# Tuning a nanobody against ribosomal protein bS18c

The target is the small ribosomal subunit protein bS18c: MLAQKQKLAPIGINQKIDYKDIDLLKLFITEQGKILPRRATGVTVQQQRQLAKAIKRARILSLLPFVASNEL

The starting binder is a nanobody of 118 residues: EVQLVESGGGLVQAGGSLRLSCAASGFIVSKNFMGWYRQAPGKQRVVVASISSSGKPNYPDSVKGRFTISRDNAKNTVYLQMNSLKPEDTAVYYCAKITGPEHLKIHWGQGTQVTVSS

Here is the predicted structure of the unmutated complex.
């Protein structure tokens, strides 16, 4: 079987992930605010690290919500 | 239903320009995350431009400065202006509606062939 490495996420290989780009970041979190796993988005390990850092920063600056409990 | 119809592809000489159009129906372009992807024969489909609902564009380094994504909200249409085309830009280009958050889903158009001859 051929390995399929189709990258579906709208993030280019060298694209910097800006914590202020909220529309982009929202594609990678659930309604509860949890970060989607790499298997669901097809991003690289480095991209996942950048996303996590950007989302964490956006949460601190009140641009994105923190992870919600089951009350949502 | 969601439909995306690409047009504007064709044969062009290296250094030339081409403008792709994506007519969208079933949703409002300006309220959605939109993108252009391309797939060369035997290669994976990859993003070459995106535009967020707020209108912020993004590009990979391979096309930055040469490709420009834009939209016309009145026509519910997304464009890709491709300048300084190279033979390596030869691919089928796809318009995409990118949907989150639960799992990243992409609604694809039919694709339009772009061939850049040397």
């Amino acid at each position: 079987m051929l390995a399929q490495k189709q990258k579906l996420a709208p993030i280019g290989i060298n694209q910097k992930i800006d914590y202020k780009d909220i529309d982009l970041l929202k594609l990678f979190i659930t309604e509860q605010g949890k970060i989607l796993p790499r298997r669901a988005t097809g991003v690289t390990v480095q991209q996942q690290r950048q996303l996590a850092k950007a989302i964490k920063r956006a949460r601190i600056l009140s641009l994105l919500p923190f992870v919600a409990s089951n009350e949502l | 239903e969601v439909q995306l119809v690409e047009s504007g592809g064709g044969l062009v000489q290296a250094g030339g320009s081409l403008r792709l159009s994506c007519a969208a129906s079933g949703f409002i372009v300006s309220k959605n995350f939109m993108g252009w992807y391309r797939q060369a024969p035997g290669k994976q489909r990859v993003v070459v431009a995106s535009i967020s609902s707020s209108g912020k564009p993004n590009y990979p380094d391979s096309v930055k400065g040469r490709f420009t994504i834009s939209r016309d909200n009145a026509k519910n249409t997304v464009y890709l202006q491709m300048n300084s085309l190279k033979p390596e830009d030869t691919a089928v280009y796809y318009c995409a509606k990118i949907t989150g958050p639960e799992h990243l889903k992409i609604h694809w158009g039919q694709g339009t062939q772009v061939t850049v001859s040397s």

Residues are numbered sequentially along each chain, without an antibody numbering scheme. The structures here are computed, and the verdicts come from predictions of the interface, not from measured affinities.

The site has a greasy part and a polar part. Target L8 and P10, in a loop, and L24 and L27, on a helix, offer nonpolar surface to binder residues including F33, I98, L104 and I106. Nearby, the target's acidic D18, D21 and D23 meet the serines, lysine and asparagine of the binder's CDR2 loop. Each design is made from the running best, initially the starting nanobody, and compared with it. Every replacement is in the binder.

## 1. I106M

The predicted interaction between the target and the I106M variant suffers. In CDR3, I106 rests against target L8, while the methionine version cannot be placed on the target reliably. A flexible chain may cover that leucine less well than a compact, branched one. The starting nanobody remains the running best.

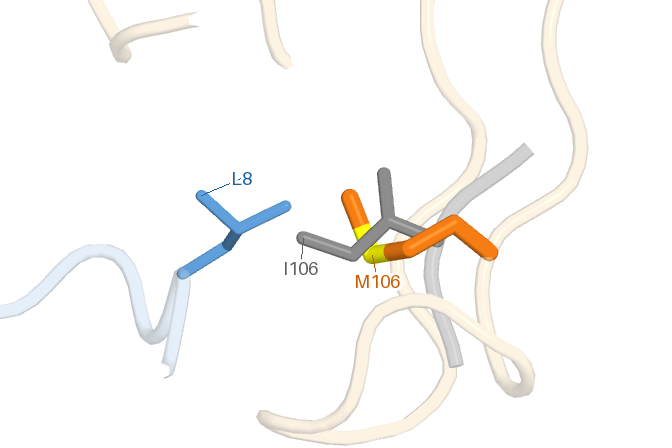
I106M beside target L8, with the old side chain in gray, the new one in orange and the target in blue. These views use one predicted model apiece and draw its polar contacts as dashes; the text counts only contacts that most of the models share.

## 2. G100N and H103G

G100N with H103G is worth a look, because it improves predicted binding. Both sit in CDR3. G100 only grazes target L27, whereas N100 lies against it and hydrogen bonds to the target backbone at K26, L27 and I29. H103 has no steady partner, and G103 just brushes target L36 and A40. Binder P101 loses its contact with target T30.

An amide suits the exposed backbone at the end of a helix, so N100 is the likelier contributor, though neither replacement is tested alone. Both carry forward.

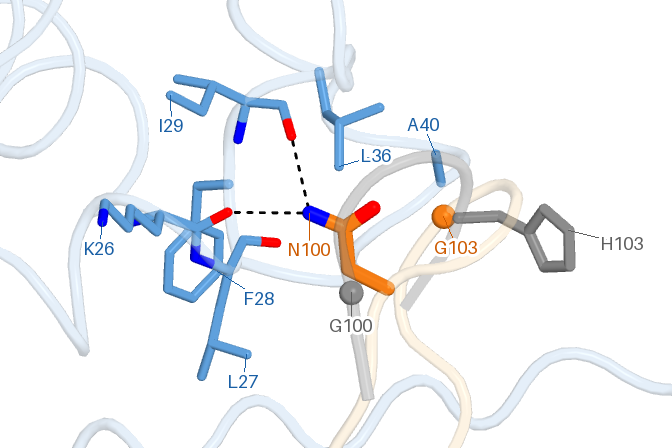
G100N and H103G with target K26 through I29, L36 and A40.

## 3. F33I, N58H, K105Q and I106Y

Combining F33I, N58H, K105Q and I106Y seems to hurt predicted binding. In CDR1, the smaller I33 keeps target D23 and L27 but gives up P10 and L24. In CDR2, H58 preserves the hydrogen bond to target D21. In CDR3, Q105 finds target A3 and K5, and Y106 adds hydrogen bonds to the target backbone at Q4 and L8.

Elsewhere, hydrogen bonds from binder Y37 to target L8, and from binder S52 and S54 to target D23, disappear. Gains along the target's N-terminal stretch may not repay losses at the center. The set is dropped.

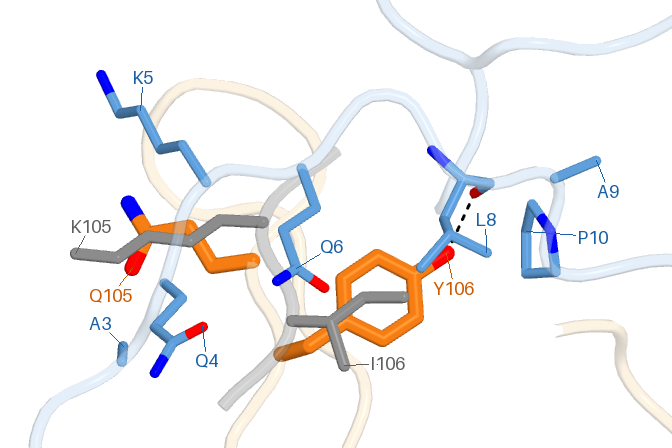
I106Y and K105Q along target A3 through Q6 and L8.

## 4. S54Y and L104D

The S54Y and L104D variant is predicted to bind far less avidly than the running best. Beforehand, S54 in CDR2 hydrogen bonds to target D23, while L104 in CDR3 nestles against target A9 and T41 and shares a backbone hydrogen bond with A40. Afterward, no dependable arrangement emerges. Either bulk beside the aspartate or charge in a largely nonpolar spot could be responsible, and neither is kept.

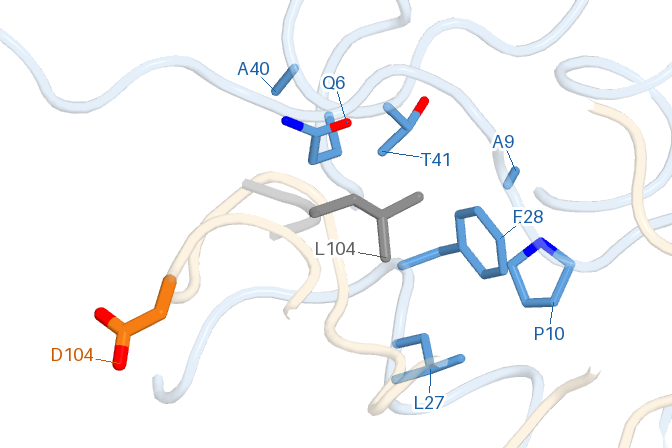
L104D, laid onto the earlier pose, near target A9, A40 and T41.

## 5. F33Y

The F33Y variant probably binds as strongly as the running best, according to the prediction. Tyrosine covers target P10, D23, L24 and L27 just as phenylalanine does. The shared ring appears to do the work, with the hydroxyl tolerated but finding no new partner. The running best keeps F33.

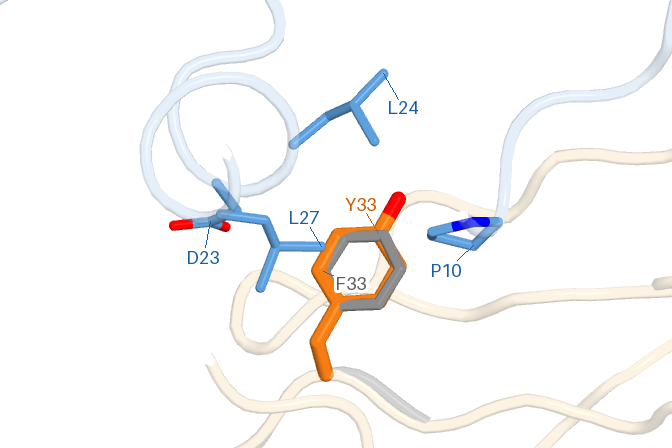
F33Y against target P10, D23, L24 and L27.

## 6. S52A, S54L, G103Y and K105F

There is reason to expect that S52A, S54L, G103Y and K105F together make binding weaker. A52 and L54 still touch target D23, but both serine side-chain hydrogen bonds to it are gone, although the backbone bond at position 54 survives. Y103 leans on target A40, and F105, like the lysine before it, has no lasting contact. Surrounding a carboxylate with greasy groups is a plausible cost, but the effects cannot be separated. The running best stands.

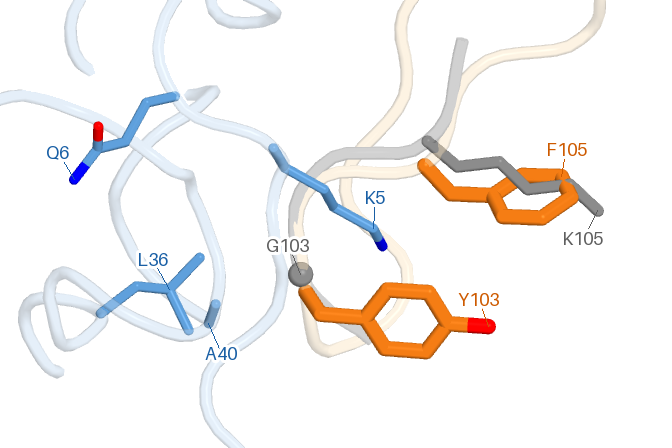
G103Y and K105F with target K5, Q6, L36 and A40.

## 7. F33Y, S50G, S52A and L104Y

With F33Y, S50G, S52A and L104Y, the modelled interaction suffers. Y33 keeps the ring's usual partners. In CDR2, G50 loses a faint contact with target P10, and A52 loses the hydrogen bond to target D23. Y104 spreads over target K7, L8, P10, L27 and T41 and bonds to the L8 backbone, but abandons leucine's contact with A9 and backbone bond with A40. Touching more of the target does not ensure a better fit. None of these replacements is retained.

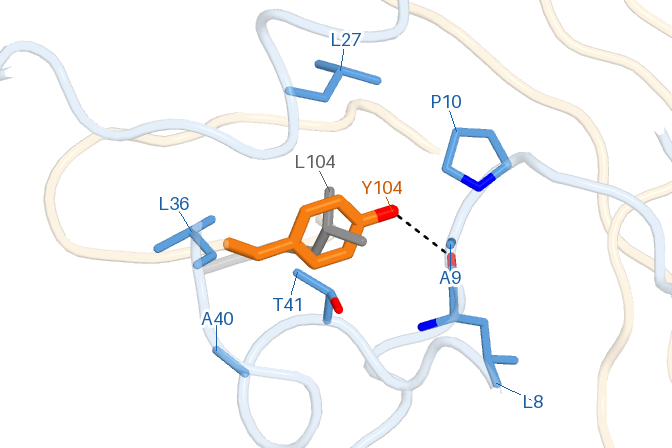
L104Y among target L8, A9, P10, L27, A40 and T41.

## 8. I98F

I98F deserves a look, because it impairs predicted binding. Both side chains at this CDR3 position touch target P10 and L27, and binder Y37 even gains a hydrogen bond to the backbone of target A9. The contacts do not explain the result, though the ring may fit the space less comfortably. I98 stays.

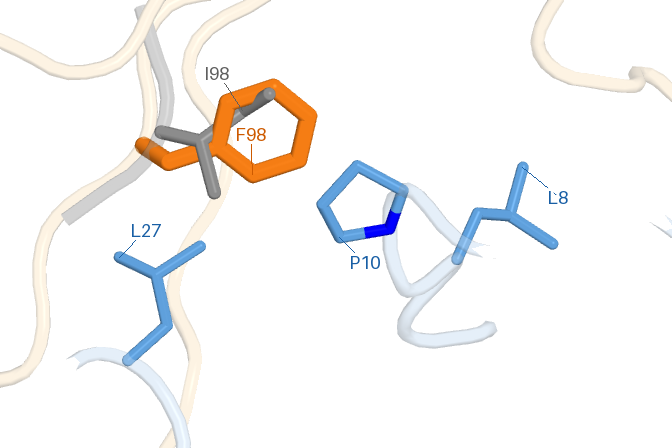
I98F next to target L8, P10 and L27.

## 9. L104D

The L104D change alone seems to hurt predicted binding badly. Leucine's contacts with target A9, A40 and T41 give way to a complex too uncertain to interpret. Aspartate is costly to strip of water, and this patch probably offers little in return. The replacement is discarded, and it is enough to account for a loss like that in design 4, leaving the effect of S54Y unknown.

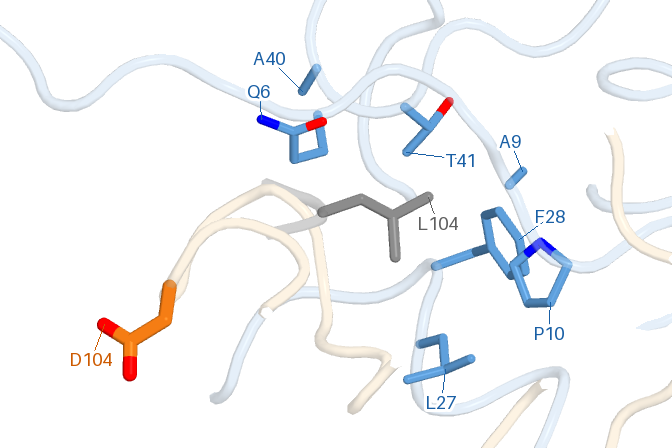
L104D on the earlier pose, with target A9, L27, F28, A40 and T41.

## 10. F33R and E102Y

The F33R and E102Y variant is expected to bind much less avidly than the running best. F33 spans target P10, D23, L24 and L27, whereas E102 in CDR3 has no steady partner. The variant has no trustworthy placement, so its contacts are unknown. Losing the central ring is the natural suspect, but E102Y may contribute. Both are left behind.

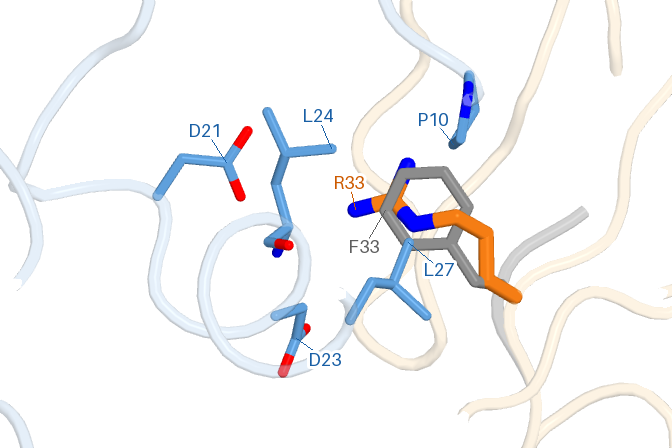
F33R with target P10, D21, D23, L24 and L27.

## 11. I98R and N100L

The I98R and N100L variant probably binds far less strongly, as modelled. R98 still touches target P10 and L27 and bonds to the backbone of L8. L100 lies against target D23, K26 and L27, but its side chain cannot make asparagine's hydrogen bonds.

The binder shifts, bringing its P101 against target T30 and E31 while losing the links from its Y37, V47 and K56 to the target's L8 backbone, P10 and D21, respectively. Both the charge on a greasy surface and the missing amide could matter. The running best is unchanged.

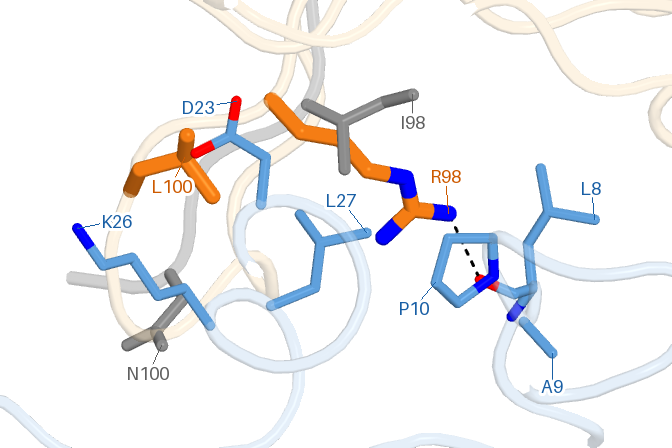
N100L and I98R near target L8, P10, D23, K26 and L27, with the old binder laid onto the new pose.

## 12. F33R

There is reason to expect that F33R alone makes binding weaker. Arginine retains target L24 but loses P10, D23 and L27, and a new hydrogen bond from binder N58 to target Q15 apparently does not compensate. No salt bridge appears with target D23, so a nearby acid is no guarantee that a positive charge will help. The loss is milder than in design 10, suggesting that E102Y adds to the damage there. F33 is kept.

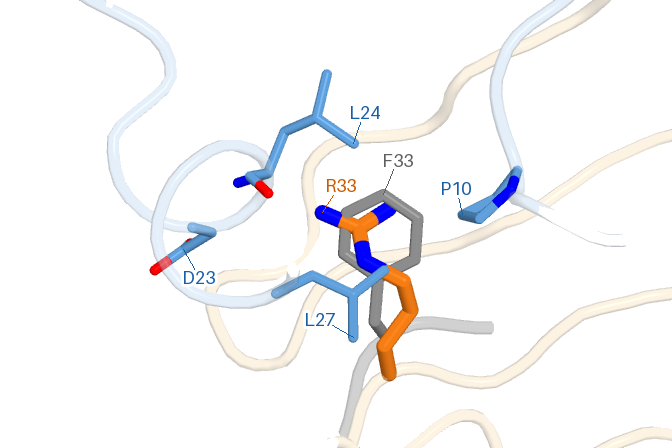
F33R facing target P10, D23, L24 and L27.

## 13. K105H

The computed interaction between the target and the K105H variant is essentially unaffected. K105 has no regular partner. Histidine reaches target K5, while binder S53 loses its hydrogen bond to target D23. These small changes may cancel, or may simply matter little. The running best retains lysine.

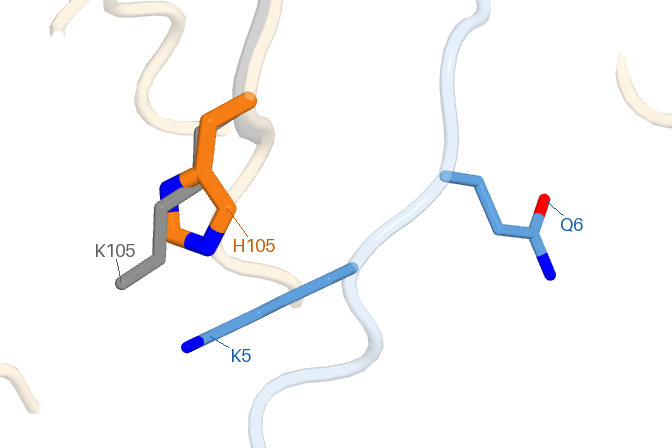
K105H beside target K5 and Q6.

## 14. S52G

S52G is worth a look, because it improves predicted binding. Serine hydrogen bonds to target D23, and glycine hardly reaches it. However, binder S53 gains a backbone hydrogen bond to that aspartate, and binder L104 gains contact with target L27.

Removing the side chain may give CDR2 the room or flexibility to settle around the acid. Alanine, tried only alongside other replacements in designs 6 and 7, also removes the hydroxyl but shows no such new bond. S52G joins the running best.

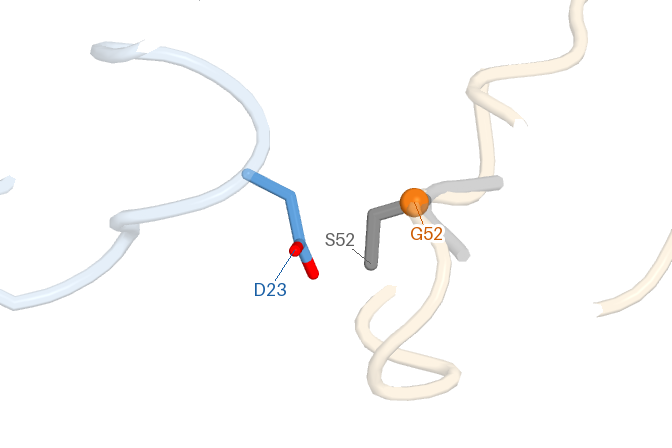
S52G next to target D23.

## 15. K31R, F33Y, S53P and P57T

Together, K31R, F33Y, S53P and P57T seem to help predicted binding. Position 31 in CDR1 and position 57 in CDR2 have no stable target contact before or after, and Y33 keeps the same partners as F33. P53 rests against target D23 in place of serine's hydrogen bonds, and binder K56 loses its salt bridge to target D21.

The contacts do not explain the gain. F33Y alone is neutral in design 5, so one guess is that moving a proline within CDR2 favors a useful loop shape. All four carry forward.

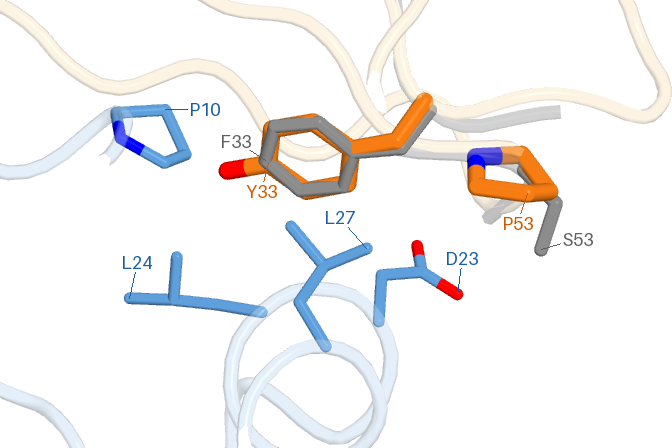
F33Y and S53P with target P10, D23, L24 and L27.

## 16. G52Y and N100K

The G52Y and N100K variant is predicted to bind far less avidly than the running best. G52 sits at the edge of target D23, and N100 holds the target backbone at K26, L27 and I29. With both replaced, no convincing complex is found. Tyrosine may crowd CDR2, and lysine may be unable to reproduce the short amide's bonding geometry. Neither is adopted.

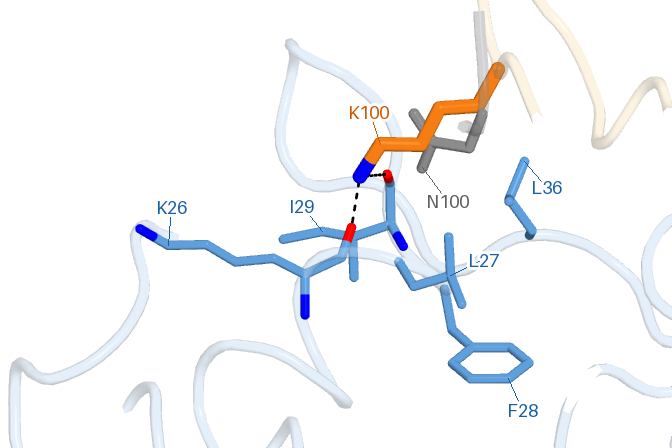
N100K near target K26 through I29 and L36.

## 17. Y33W, G52R, P53D and S54N

The variant with Y33W, G52R, P53D and S54N probably binds much less strongly, going by the prediction. All four original residues border target D23, and Y33 also covers target P10, L24 and L27. The new contacts cannot be read with confidence. Extra bulk at positions 33 and 52, or repulsion between binder D53 and target D23, could each disturb this corner. The running best holds.

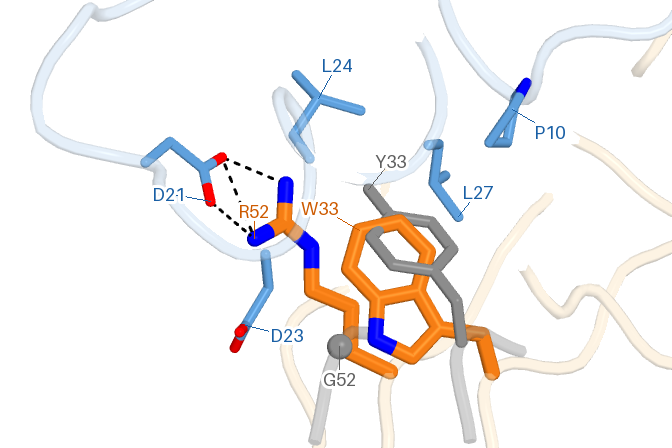
Y33W and G52R with target P10, D21, D23, L24 and L27.

## 18. L104S and I106V

There is reason to expect that L104S with I106V makes binding far weaker. L104 engages target A9, F28, A40 and T41, and I106 covers target L8, but neither smaller residue keeps a steady contact. The binder moves, its P101 meets target A40 and T41, and its N100 loses the bonds to target K26 and L27. The larger nonpolar side chains may anchor CDR3 so that those bonds can form. Both replacements are dropped.

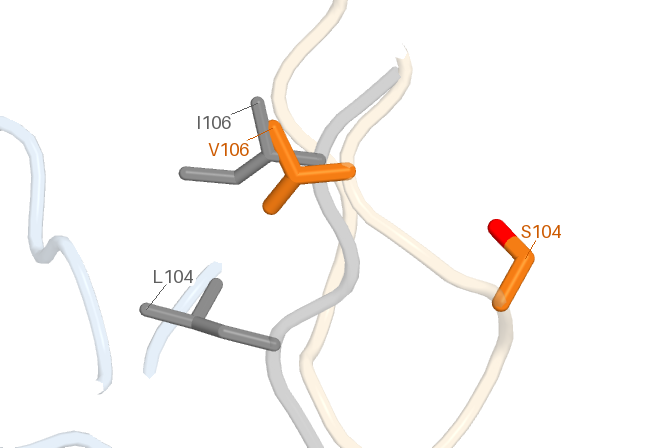
L104S and I106V, with the old binder laid onto the new pose.

## The final design

The overall best is design 15: EVQLVESGGGLVQAGGSLRLSCAASGFIVSRNYMGWYRQAPGKQRVVVASIGPSGKTNYPDSVKGRFTISRDNAKNTVYLQMNSLKPEDTAVYYCAKITNPEGLKIHWGQGTQVTVSS

It carries K31R, F33Y, S52G, S53P, P57T, G100N and H103G. Its predicted binding is far better than that of the starting nanobody, although confidence in the modelled interface is only moderate.

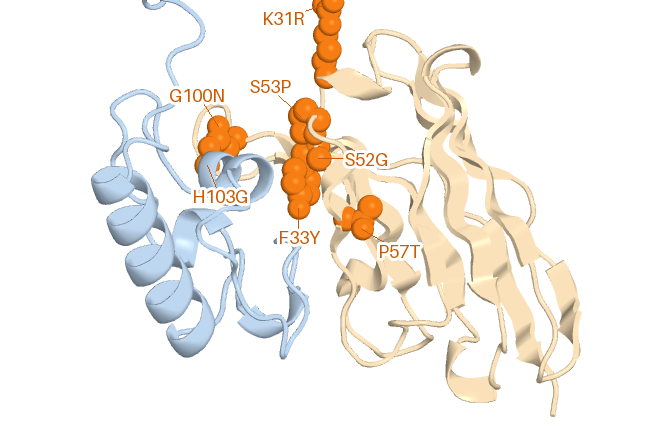
The final complex, with the target in pale blue, the binder in pale orange and side chains that differ from the start as orange spheres.

## What this target wants from a binder

The predictions favor a nonpolar center of well-matched shapes: phenylalanine or tyrosine at binder position 33 over target P10, L24 and L27, isoleucine at 98 against target P10 and L27, leucine at 104 by target A9, F28 and T41, and isoleucine at 106 on target L8. Binder framework residues Y37, V47 and W108 also line the target's loop, though no design varies them.

Around that center, they favor compact side chains. Asparagine at binder position 100 bonds to the backbone where the target helix ends, and arrives together with glycine at 103. Beside target D23, glycine at 52 helps on its own, and the best combination adds proline at 53 while keeping serine at 54. Binder N58 supplies a hydrogen bond to target D21.

The predictions argue against aspartate at 104, arginine at 33, phenylalanine at 98 and methionine at 106, each unfavorable alone. With less certainty about the individual causes, they also disfavor bulky side chains at 52 and 54, replacing N100, and shrinking 104 and 106 together.